Substitutions in a nanobody against a TerB family tellurite resistance protein

The target was a TerB family tellurite resistance protein from Flavobacteriales, possibly a single domain of it.

Target sequence: MSIASYFESGETRQDKGHVKNLVLLAQADGHVSDEELVLIHRIGRHVGLTYSQIGEIIDDPHGYPVIPPVSKLERIEHMAHMADIIQADGVVDQKEMDLLGVFAIQIGFEDVADAHVEEILAMLKEDMDYEDIAEKLAKV

Starting nanobody, numbered sequentially along the chain: QVQLVESGGGLVQAEGSLRLSCLVSGDISDFIFLGWYRQAPGKQREFVARILDSGTKNYADSVRGRFTISKDNSKKTLYLQMGSLQPEDTAVYYCRLRQESDYWGQGTQVTVSS

All structures and outcomes here were computed, and none was tested by experiment.

The first step, L52I, was expected to leave affinity about the same. The binder's Leu52, in CDR2, only grazed the target's Leu37 and Ile58, whereas isoleucine rested against both. The closer contact brought no clear benefit, suggesting that either aliphatic shape suited this hydrophobic patch. The starting design remained the incumbent.

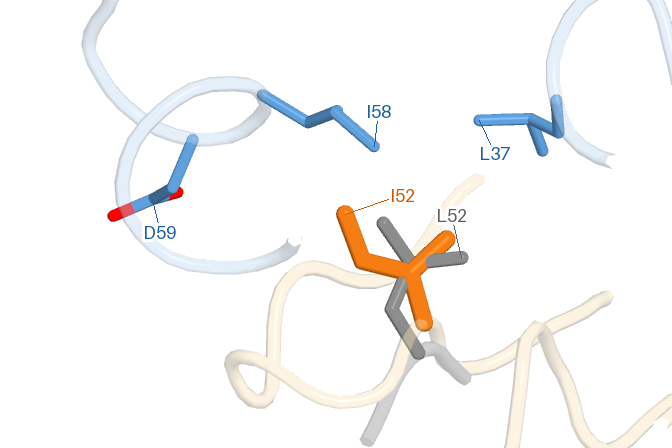
L52I beside the target's Leu37, Ile58 and Asp59, with the old side chain in gray, the new one in orange and target residues in blue. Only one of the repeated predictions is pictured each time, with dashes for its possible hydrogen bonds; the text follows the consensus of the predictions, so the two can differ.

S54L+R98G was expected to reduce affinity and was dropped. In CDR2, the binder's Ser54 had touched the target's Gly55 and hydrogen-bonded to Asp59; leucine lay against Gly55 and Glu56 but could not make that bond. In CDR3, Arg98 had packed against the target's Val38, while glycine made no stable contact. The binder's Arg96 gained packing against the target's Asp34, evidently without making up the difference. Either substitution could have been responsible.

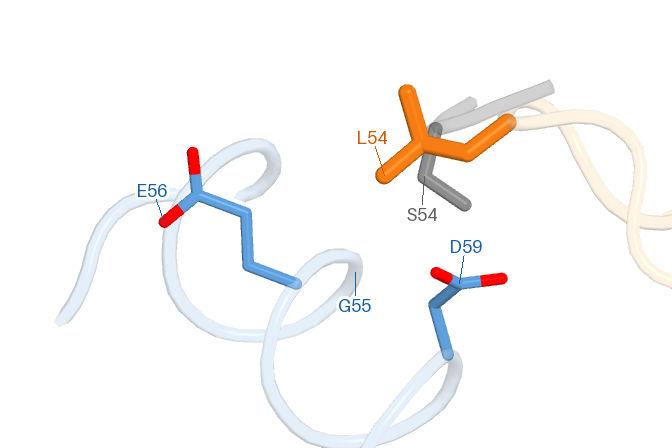
S54L with the target's Gly55, Glu56 and Asp59.

For R98L alone, a large reduction in affinity was expected. Leucine removed the positive charge that the binder's Arg98 had held near the target's Arg42, but it hardly reached Val38. Contacts also disappeared in CDR1, where Ile32 lost the target's Leu37 and Val38, and Phe33 lost Asp34. Leucine thus seemed to unsettle the interface beyond its own position, and arginine stayed.

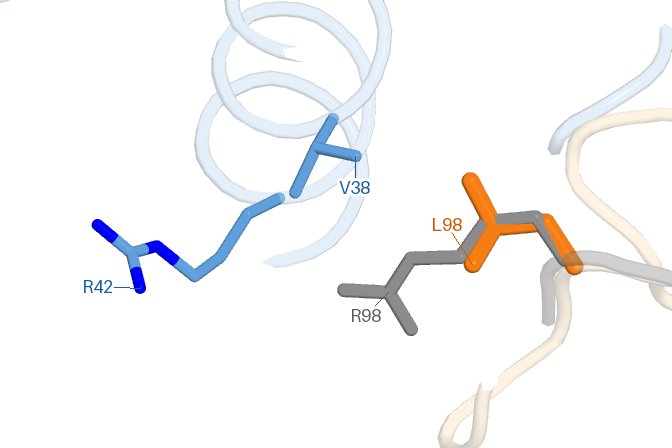
R98L with the target's Val38 and Arg42.

E100D made no appreciable difference to expected affinity. The binder's Glu100, in CDR3, had brushed the target's Tyr51, and the shorter aspartate formed a hydrogen bond to it. Such a bond may gain little when both partners could bond to water instead. The incumbent was unchanged.

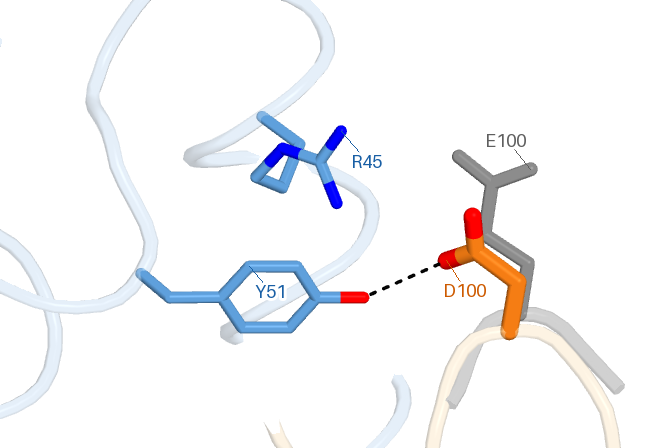
E100D with the target's Arg45 and Tyr51.

Expected affinity also held level with D30G+F33L, both in CDR1. Glycine gave up most of the packing between the binder's Asp30 and the target's Tyr51, while leucine preserved the contact Phe33 had made with the target's Asp34. Unless the effects cancelled, neither the aspartate nor the aromatic ring was essential. The pair was not carried forward.

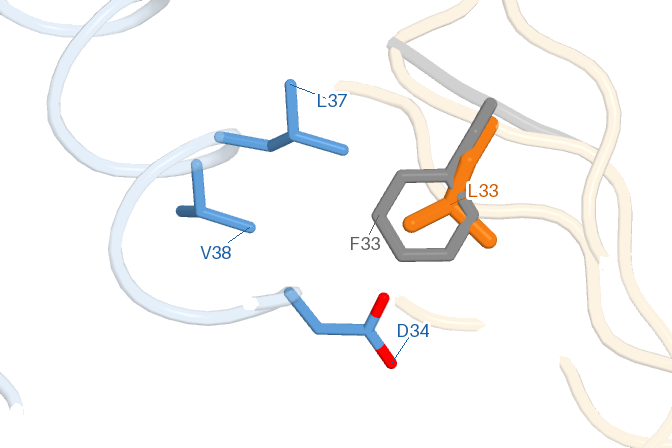
F33L with the target's Asp34, Leu37 and Val38.

The next step, S54V+R98S, was expected to be roughly neutral for affinity and was not retained. Valine kept the contact with the target's Gly55 but lost the hydrogen bond to Asp59, and serine scarcely touched the target's Val38. This qualified the earlier results: the binder could do without both that bond and Arg98, at least in this combination. Lost Val38 packing alone therefore could not readily explain R98L, and the contacts did not show why serine fared differently.

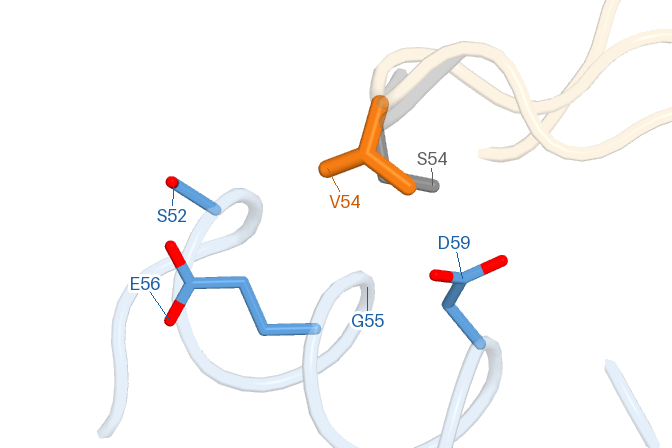
S54V with the target's Ser52, Gly55, Glu56 and Asp59.

R50W was expected to reduce affinity sharply. The binder's Arg50, in CDR2, formed a salt bridge with the target's Asp34, hydrogen-bonded to the backbone of the target's loop residue Val32 and lay against Leu37. With tryptophan, no reliable binding arrangement emerged. A bulky neutral ring probably could not replace a flexible, charged side chain serving both a carboxylate and the backbone. Arg50 was kept.

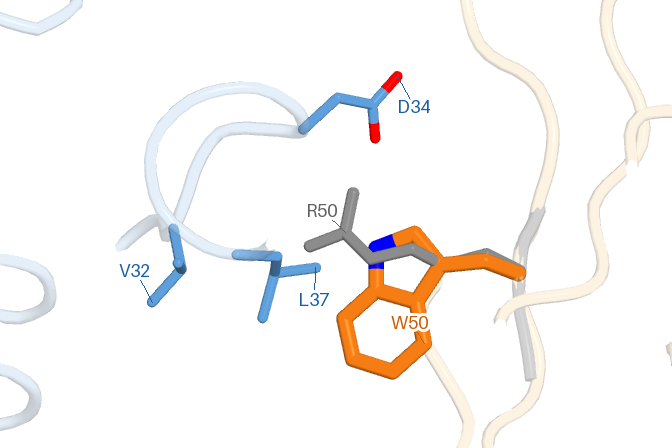
R50W, laid onto the earlier design's pose, with the target's Val32, Asp34 and Leu37.

I32V was expected to enhance affinity and became the incumbent. This CDR1 position packed against the target's helical residues Leu37, Val38 and His41 both before and after, so the contacts did not explain the gain. Valine is also β-branched and hydrophobic but is one carbon smaller, and it may simply have fitted the helix surface more comfortably.

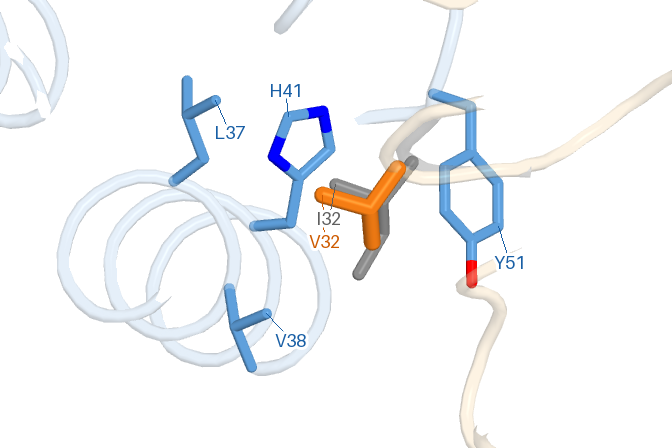
I32V with the target's Leu37, Val38, His41 and Tyr51.

Against the new incumbent, R50F+D53E brought a steep fall in expected affinity and was discarded. The complex could not be modelled with confidence. Phenylalanine could supply neither the salt bridge nor the hydrogen bond of the binder's Arg50, whereas Asp53, also in CDR2, had only skimmed the target's Tyr51 and Ser52. Given R50W, losing arginine was the likelier cause, although the glutamate was not tested separately.

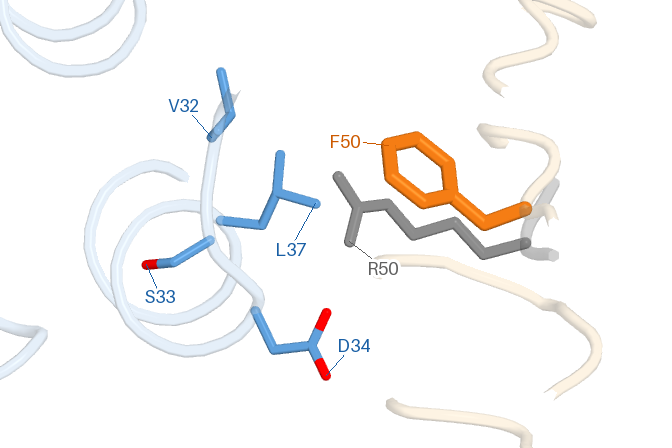
R50F with the target's Val32, Ser33, Asp34 and Leu37.

F33H, too, was expected to reduce affinity greatly. In the incumbent, the binder's Phe33 lay against the target's Asp34 and Leu37; the histidine variant had no dependable pose. Since leucine had been tolerated here alongside D30G, the position seemed to need hydrophobicity more than a ring, and imidazole was probably too polar. Phenylalanine remained.

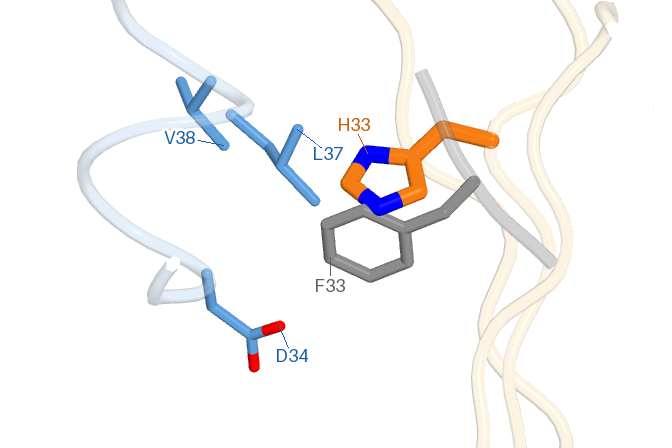
F33H with the target's Asp34, Leu37 and Val38.

With L52Y, expected affinity dropped heavily, and the incumbent stood. The binder's Leu52 by now packed against the target's Leu37, but tyrosine left the placement of the nanobody uncertain. Together with the neutral isoleucine result, this suggested room for a medium aliphatic side chain but not for a longer ring with a polar tip.

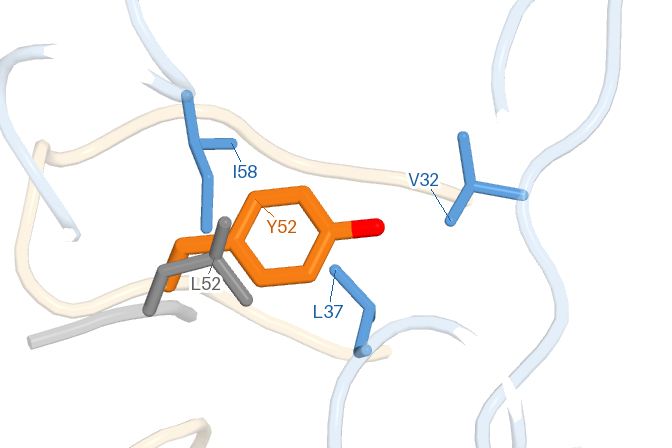
L52Y with the target's Val32, Leu37 and Ile58.

D53L was expected to enhance affinity, and it joined I32V in the incumbent. Where the binder's Asp53 had made only glancing contact with the target's Tyr51 and Ser52, leucine settled against Tyr51. A nonpolar side chain plausibly suited that aromatic residue better than a carboxylate, which is costly to strip of water. The gain came even though the binder's Ser54 lost its contact with the target's Gly55.

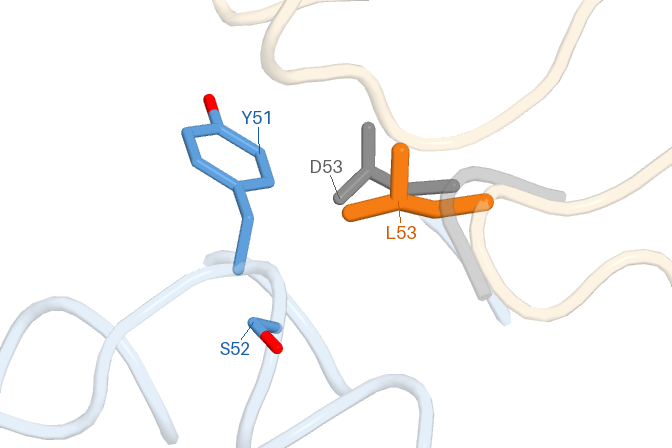
D53L with the target's Tyr51 and Ser52.

A severe reduction in affinity was expected from R50S+L53P, which yielded no trustworthy pose and was set aside. Serine was uncharged and probably too short to reproduce the binder's Arg50 contacts with the target's Val32, Asp34 and Leu37. Proline replaced the leucine resting on the target's Tyr51 and may also have distorted CDR2. This step could not separate those effects.

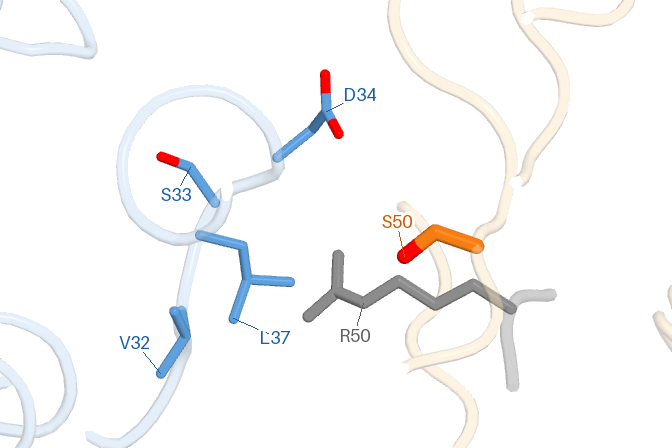
R50S with the target's Val32, Ser33, Asp34 and Leu37.

I28D+S54K was expected to enhance affinity, and both substitutions were carried forward. Binder position 28, in CDR1, had no lasting target contact as either isoleucine or aspartate. Ser54 at this stage only packed against the target's Asp59, whereas lysine hydrogen-bonded to the target's Ser52 and lay along Ser52, Gly55, Glu56 and Asp59. A long, positive side chain plausibly suited this acidic helix face, although no salt bridge was seen. The contacts pointed toward lysine, but an indirect contribution from Asp28 could not be excluded.

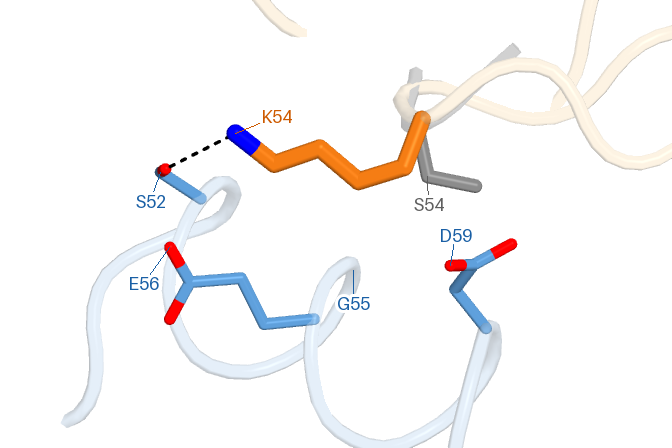
S54K with the target's Ser52, Gly55, Glu56 and Asp59.

On its own, R50S was expected to reduce affinity drastically, so the incumbent was retained. Without the binder's Arg50 to engage the target's Asp34, Val32 backbone and Leu37, there was again no credible pose. Serine therefore did this without the proline, and despite the gains accumulated elsewhere. Because small and aromatic replacements had fared alike, the missing arginine chemistry was a better explanation than crowding.

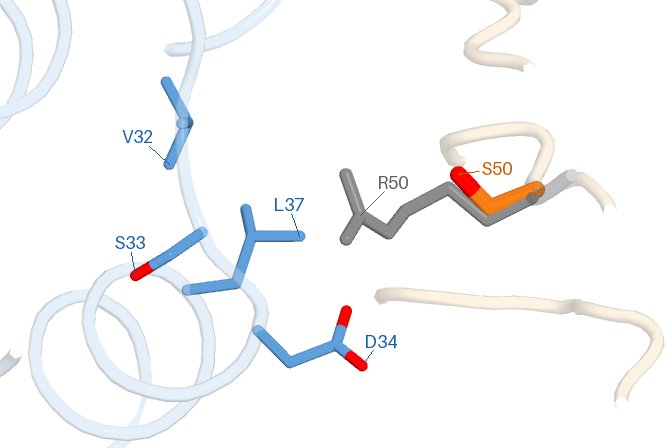
R50S with the target's Val32, Ser33, Asp34 and Leu37.

The best design overall carried I28D+I32V+D53L+S54K. Its interface was modelled with confidence, and its affinity was expected to be much higher than that of the starting nanobody.

Final sequence: QVQLVESGGGLVQAEGSLRLSCLVSGDDSDFVFLGWYRQAPGKQREFVARILLKGTKNYADSVRGRFTISKDNSKKTLYLQMGSLQPEDTAVYYCRLRQESDYWGQGTQVTVSS

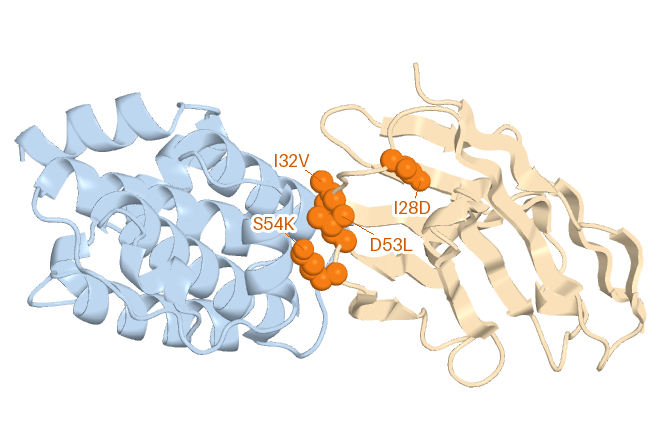
The whole final complex, with the target in pale blue, the binder in pale orange and the side chains that differ from the start as orange spheres.

The predictions favored a binder anchored on the target's Asp34. Arg50 was central, pairing with that carboxylate while also bonding to the target's Val32 backbone. The binder's framework Tyr37 added a hydrogen bond to Asp34 and Arg96 a salt bridge, though neither was varied. Around the target's Leu37, Val38 and His41, the predictions favored closely sized hydrophobic side chains on the binder: valine at 32, phenylalanine or perhaps leucine at 33, and leucine or isoleucine at 52.

On the target's helix running from Tyr51 to Asp59, they favored the binder's Leu53 against Tyr51 and, as tested together with Asp28, Lys54 beside Glu56 and Asp59. The binder's untested Thr56 also hydrogen-bonded to Asp59, while its positions 30 and 100 contacted Tyr51 but appeared more forgiving. The predictions argued against replacing the binder's Arg50, against histidine at 33 or tyrosine at 52, and against leucine at 98, even though the arginine there sat close to the target's like-charged Arg42.